Side-chain replacements in a nanobody against a phage tail assembly protein

The target is a phage tail assembly protein from Acetobacteraceae.

Target sequence: MNTNREIPDYIKVAEDGSTVTVTLSRPVELDGVKRDTITLREPTAGEQKRFQVAPNAPAKVVADNEGKLFAALADGLTPENLDALPLRDYGRVQVGYSFFLD

Starting nanobody, numbered sequentially along the chain: QVQLQESGGGLVQAGGSLRLSCTTSGFTFGILIMSWFRQAPGEEREFVGAISLIDGSTDYADSVKGRFTISRDNAKNTFYLQMNSLKTEDTAVYYCAASRYYKVEGLKVSQVNYWGQGTQVTVSS

Structure prediction before any mutation:
């Protein structure tokens, strides 16, 4: 096996690497929509530049920008929807996003 | 893309304490573990300790357990290595490291994605 990382059972990476699907620990209702998964698309270089964090940025600003980025990648979700996730499930989204890097 | 900046290194007598700091900047999303490694002259880079950005869990090398503590300042998004009861064998260049790998236990050099430039810690007897 020639991979440097395990893939958790709640993460599915598309064969072409273009999306990551995150299975939530239990279904959640976000703005009247019941979801049991969240799918992120790969970010663009422009999105990378838009969401960059300045040196010494407050931790809250960093966290808020992360939520905005994830919402931009997860069609149909808002940053407020992501803030409403159980903490465990937000952590799953963070793990899923990491599979787009390298 | 991601910059890590260590500070706080220096000369300290055995038995003393020192606190290292690491700040991050750039496109930092997707980093799940912050860690510290160290390298003495002629040695390979070795794991010191790590903290998960997901749940705050930690792991430490046996040689530093009970003496070193990793913590995070949420207000400044800064990570610290508090080093107490320092020994001469703690002399090394200390590197802040960032990883996309999600498991904190057993973190290896190969699982680090970004390295800082290092800060020298010298413990004199």

All structures and outcomes here are computed predictions, and none has been confirmed by experiment.

1. After R100K and Y102L in CDR3, how well is this binder predicted to bind? Result: Probably less well than its parent, the starting design. In the parent, Arg100 forms a salt bridge with target Asp102 and a hydrogen bond to the backbone of target Leu101, while the binder's Tyr102 rests on target Pro8 and Val95. The new design cannot be placed reliably, so it is only an inference that lysine and leucine fill these roles poorly.

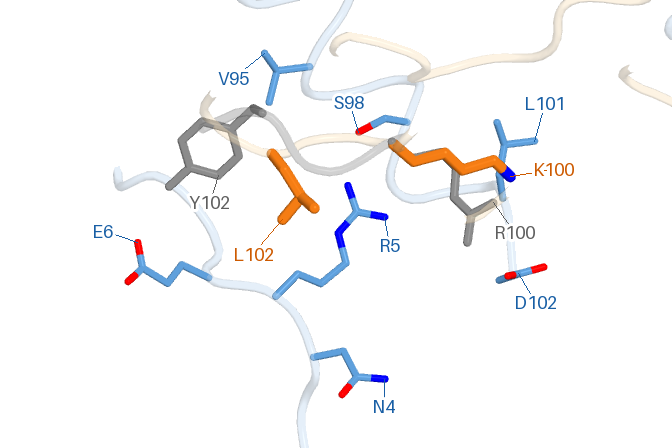
R100K and Y102L laid onto the parent's pose near target Arg5, Val95, Leu101 and Asp102, with old side chains gray, new ones orange and target residues blue. Here and below, any dashes link polar atoms that lie close in one sampled model; the discussion ignores those that don't recur across predictions.

2. Would F29G and G30S in CDR1 be expected to disrupt binding? Result: Yes, predicted binding is severely disrupted. The parent's Phe29 nestles among target Phe51, Val62, Asn65, Glu66, Leu69 and Tyr97. Glycine would leave this largely hydrophobic pocket empty, though no dependable pose emerges and Ser30 may share the blame.

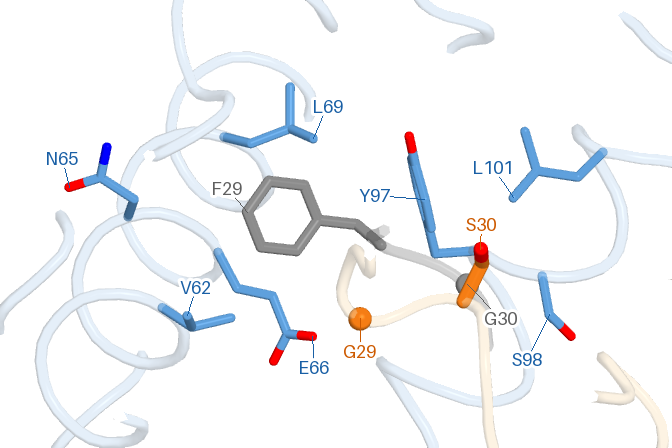
F29G and G30S beside target Val62, Leu69 and Tyr97.

3. What is the expected binding outcome of F29D and G30H relative to the parent? Result: Likely much impaired. The binder's placement is uncertain, but aspartate would put a negative charge where its Phe29 meets target Leu69 and Glu66. Histidine may also be crowded where the binder's Gly30 grazes target Tyr97, Ser98 and Leu101.

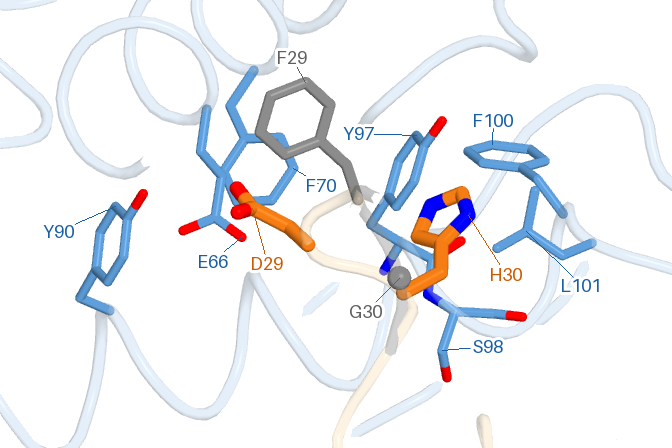
F29D and G30H laid onto the parent's pose near target Glu66, Tyr97 and Leu101.

4. True or false: compared with the parent, Y101T and Y102R in CDR3 change predicted binding very little? Result: False; it deteriorates sharply. The parent's Tyr101 lies against target Arg5, and its Tyr102 covers target Pro8 and Val95. The replacements remove both rings and bring a charge to a nonpolar patch, a plausible cause that no reliable structure confirms.

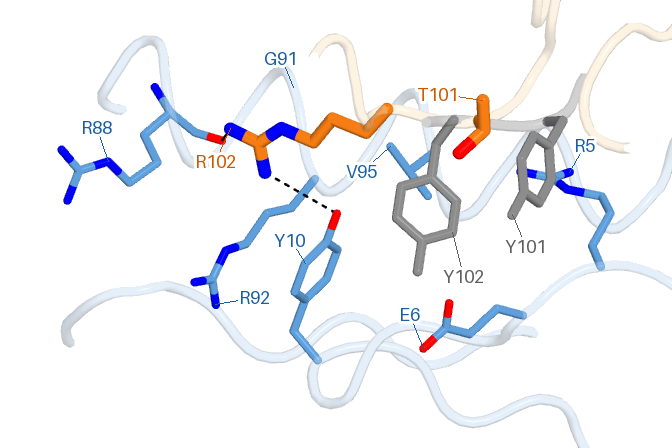
Y101T and Y102R near target Arg5, Glu6, Arg92 and Val95.

5. After G26R and L32F in CDR1, how well is this binder expected to bind? Result: Probably less well than before. The parent's Gly26 skims target Gln52 and Val53, and its Leu32 fits against a target helix at Gln94, Val95 and Ser98. Either larger side chain might fit badly, but the modelled complex is too uncertain to tell.

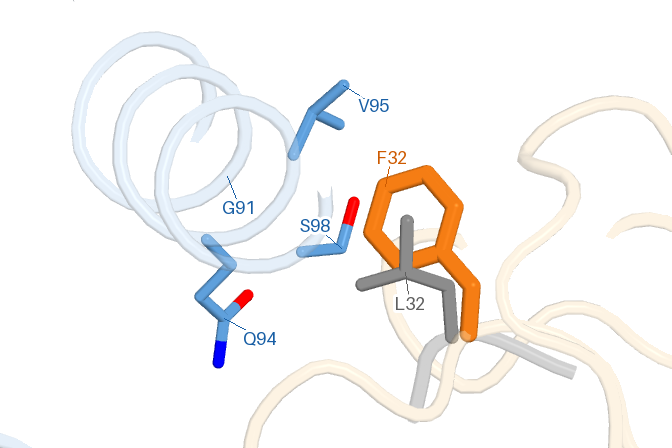
L32F beside target Gln94, Val95 and Ser98.

6. Would K103R and S110E in CDR3 disrupt predicted binding? Result: No, it looks undisturbed, and the parent is kept. Arginine preserves the lysine's positive charge and its salt bridge with target Glu6, while binder position 110 has no lasting contact before or after. The binder's Tyr102 gains a hydrogen bond to the Glu6 backbone without evident benefit.

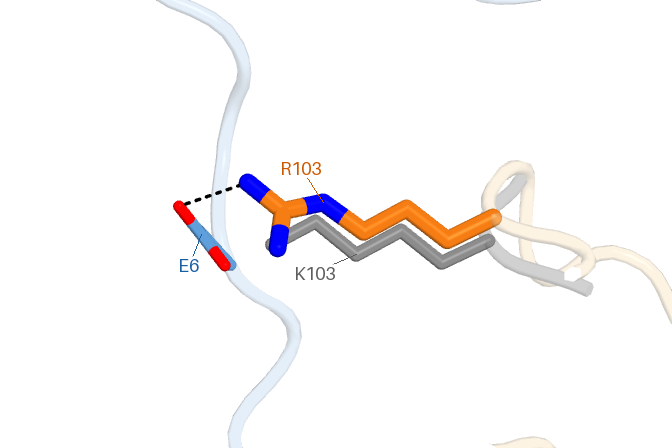
K103R beside target Glu6.

7. How are I33T and M34T in CDR1 expected to affect binding relative to the parent? Result: Binding is likely improved, and this design becomes the parent. Neither position holds a steady contact with the target before or after. The pose shifts, and the binder's Phe27 leaves target Gln48. The contacts do not explain the gain, which may arise indirectly through loop shape.

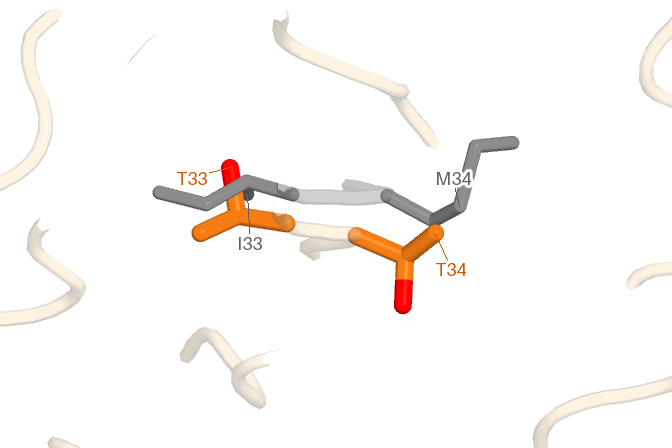
I33T and M34T, with no target residue close enough to draw.

8. True or false: T28L and L32T in CDR1 make little difference to predicted binding? Result: False; it falls steeply, and no trustworthy pose is found. The parent's Thr28 only brushes target Gln48, whereas its Leu32 sits against target Gln94, Val95 and Ser98. A shorter, more polar threonine may cover that helix poorly, although Leu28 could also contribute.

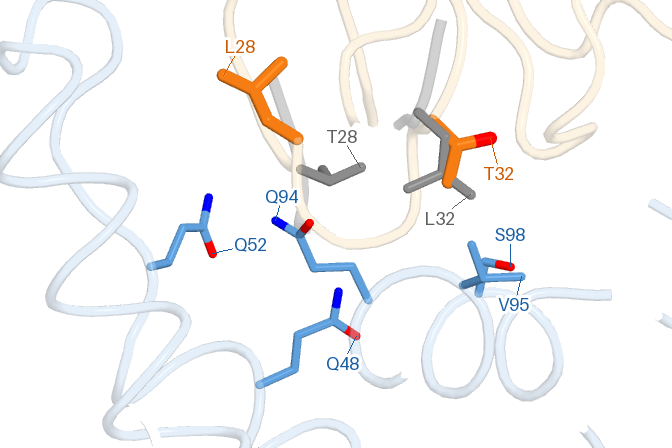
T28L and L32T with target Gln48, Gln94, Val95 and Ser98.

9. After T28S in CDR1 and R100H in CDR3, how well is this binder predicted to bind? Result: Probably far better than before, and both replacements pass into the new parent. Ser28 gives up a faint contact with target Gln48. Arg100 in the outgoing parent only leans on target Leu101; His100 keeps that contact and adds a backbone hydrogen bond to target Arg5. The binder's Tyr101 now packs against Arg5, and both it and Tyr102 gain hydrogen bonds to the target's Glu6 backbone. This suggests a better seated CDR3, though neither replacement is tested alone.

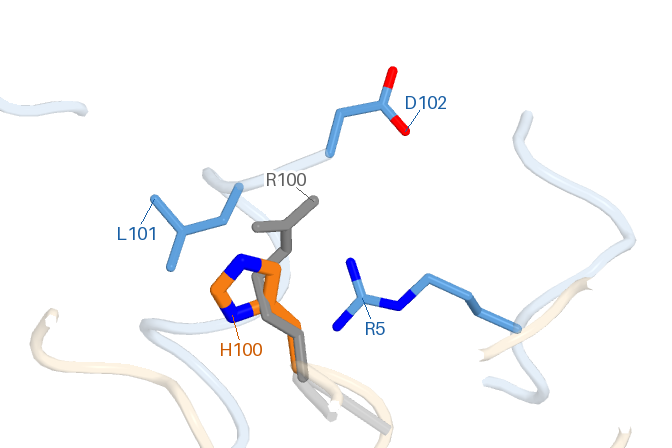
R100H with target Arg5, Leu101 and Asp102.

10. Would G26Y and S110L be expected to disrupt binding? Result: Yes, predicted binding weakens. The parent's Gly26 shares a backbone hydrogen bond with target Pro55, which tyrosine trades for packing. Leucine, lacking a hydroxyl, loses both of Ser110's hydrogen bonds to target Asn4. The binder's His100 and Gln111 lose hydrogen bonds too, and a new contact between its Ile54 and target Gln94 apparently cannot compensate.

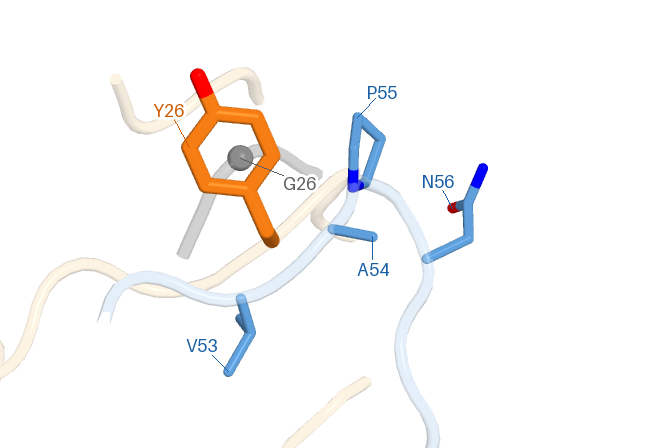
G26Y beside target Val53, Pro55 and Asn56.

11. What binding outcome is expected from F29W and K103Y relative to the parent? Result: Likely greatly impaired. With no reliable pose, the reasons are inferred: tryptophan may be too large for the pocket that holds the binder's Phe29, and uncharged tyrosine cannot reproduce Lys103's salt bridge with target Glu6.

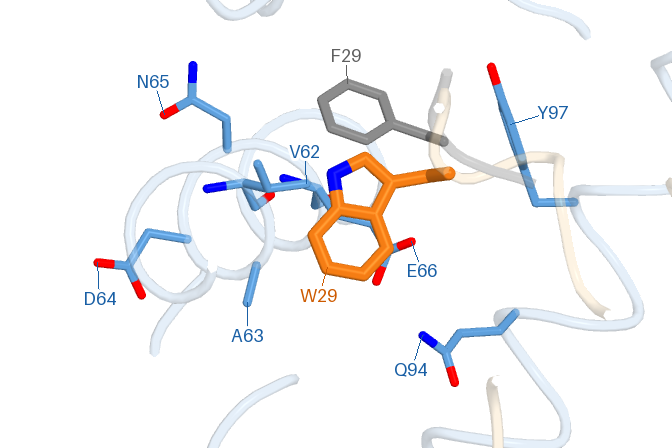
F29W laid onto the parent's pose among target Val62, Asn65, Glu66 and Tyr97.

12. True or false: G26M and G30L leave predicted binding much as it is in the parent? Result: False; it deteriorates badly, and the binder has no clear placement. The parent's Gly26 bonds to the backbone of target Pro55, and its Gly30 lies close to target Tyr97 and Leu101. Bulky side chains may crowd these sites or disfavor a loop shape that glycine allows.

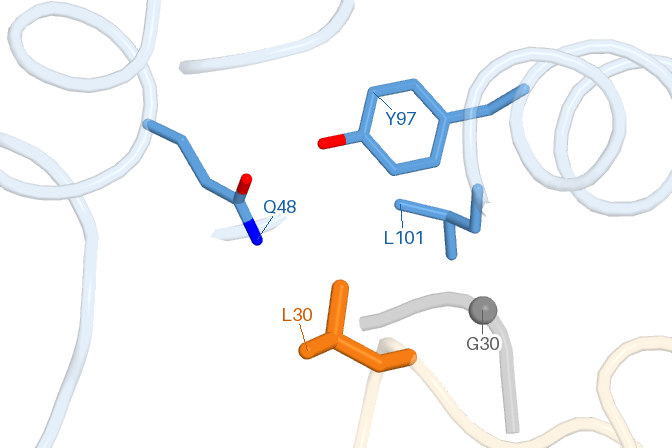
G30L near target Gln48, Tyr97 and Leu101.

13. After G30S and Y101K, how well is this binder expected to bind? Result: Probably far less well than before. Ser30 gains a hydrogen bond to the target's Gln94 backbone and packs against its Tyr97 and Ser98. However, Lys101 loses the tyrosine's packing and its bond to the target's Glu6 backbone, scarcely reaching target Arg5, whose like charge may repel it. The binder's Ser110 and Leu32 also release target Asn4 and Ser98, respectively.

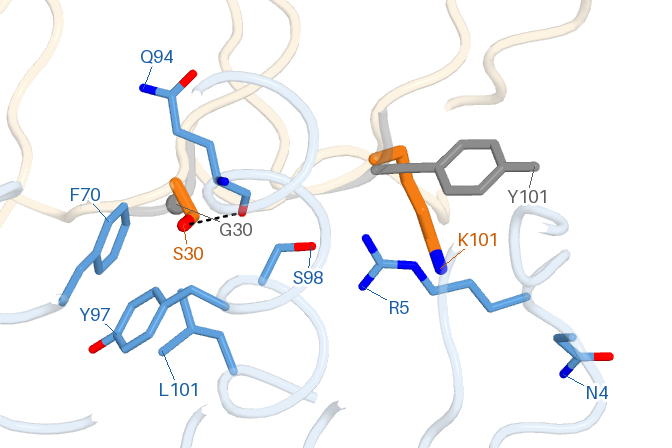
G30S and Y101K with target Arg5, Gln94, Tyr97 and Ser98.

14. Would H100R and Q111K in CDR3 disrupt predicted binding? Result: Yes, severely. Arg100 makes a salt bridge with target Asp102 but loses the backbone bond to target Arg5, and Lys111 drops glutamine's bond to the target's Asn4 backbone. The binder's Tyr101 slips off Arg5 and exchanges its hydrogen bond to the target's Glu6 backbone for one to the side chain. The new salt bridge seems a poor trade for this network.

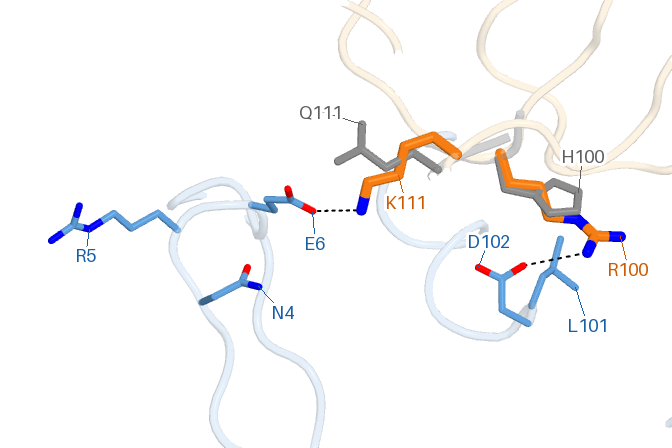
H100R and Q111K with target Asn4, Arg5, Glu6 and Asp102.

15. Relative to the parent, what is the expected effect of H100R and Y101L on binding? Result: Likely a large loss. Arg100 keeps the backbone bond to target Arg5 and adds contacts with target Asp102, but the binder's Leu101 hardly meets Arg5. Hydrogen bonds from binder positions 101 and 102 to target Glu6 vanish, as do those from Ser110 to target Asn4. Losing tyrosine's ring and hydroxyl may matter, but arginine's share cannot be separated.

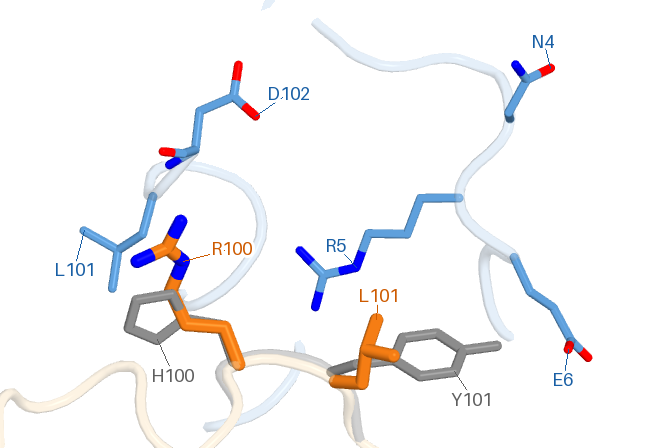
H100R and Y101L with target Arg5, Glu6, Leu101 and Asp102.

16. True or false: Y101K and K103F change predicted binding very little? Result: False; it deteriorates. Lys101 retains none of tyrosine's hold on target Arg5 and Glu6. Phe103 rests against Arg5 but forfeits the salt bridge with Glu6, and the binder's His100 and Ser110 lose their hydrogen bonds to the target. A ring and a positive charge apparently need to be in particular places on this loop.

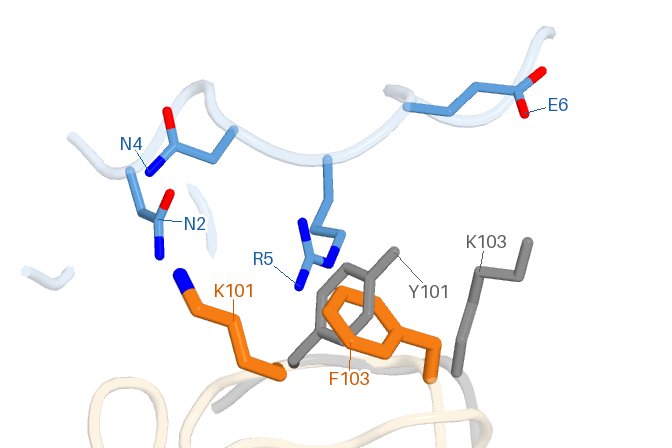
Y101K and K103F near target Asn4, Arg5 and Glu6.

17. After Y101S and S110E, how well is this binder predicted to bind? Result: Probably less well than before. The small Ser101 loses contact with target Arg5 and Glu6. Glu110 merely grazes target Asn2, and neither it nor the binder's Gln111 bonds to target Asn4. S110E is tolerated in design 6, perhaps because the serine there has no steady contacts to lose.

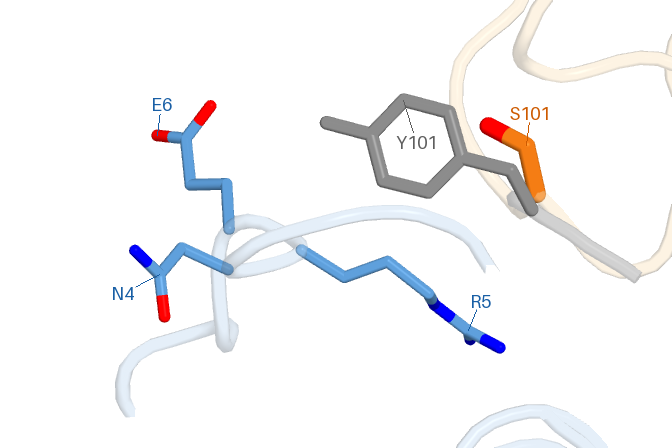
Y101S near target Asn4, Arg5 and Glu6.

18. Would G30M and Y101K be expected to disrupt binding? Result: Yes, predicted binding drops greatly, and no convincing pose remains. Methionine may be too bulky beside target Tyr97, Ser98 and Leu101, while lysine again removes the ring and hydroxyl that engage target Arg5 and Glu6.

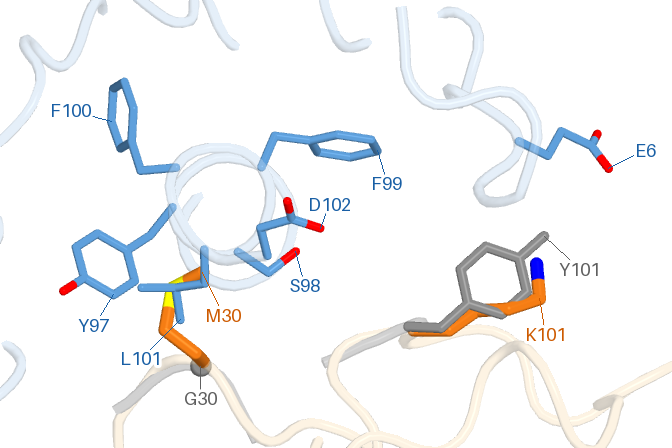
G30M and Y101K laid onto the parent's pose near target Glu6, Tyr97, Ser98 and Leu101.

The best overall is design 9, which carries T28S, I33T, M34T and R100H. It is predicted to bind far better than the starting nanobody, with moderate confidence in the modelled interface.

Final sequence: QVQLQESGGGLVQAGGSLRLSCTTSGFSFGILTTSWFRQAPGEEREFVGAISLIDGSTDYADSVKGRFTISRDNAKNTFYLQMNSLKTEDTAVYYCAASHYYKVEGLKVSQVNYWGQGTQVTVSS

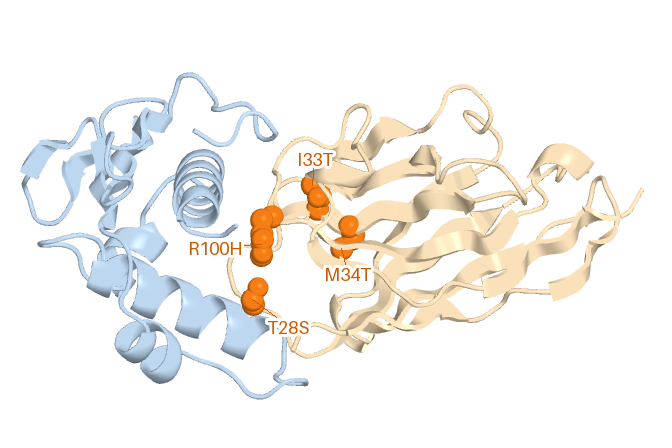
The whole final complex, with the target pale blue, the binder pale orange and the side chains that differ from the start as orange spheres.

The predictions favor a binder that engages two parts of this target. Against the helices, CDR1 supplies hydrophobic side chains of a fitting size: Phe29 in the pocket around target Leu69 and Tyr97, and Leu32 on target Val95. Glycine is favored at binder positions 26 and 30. Along the target's N-terminal loop, CDR3 supplies His100, Tyr101 and Tyr102 for packing and hydrogen bonds, a positive lysine or arginine at 103 for target Glu6, and polar Ser110 and Gln111 for target Asn4. The binder's Ser28, Thr33 and Thr34 accompany the gains without steady contacts of their own.

The predictions disfavor resizing or charging the binder's Phe29, resizing its Leu32, enlarging either glycine, removing either of those tyrosines, or trading CDR3's hydrogen bonds for an isolated new contact. Because the replacements all come in pairs, each preference at a single position remains an inference.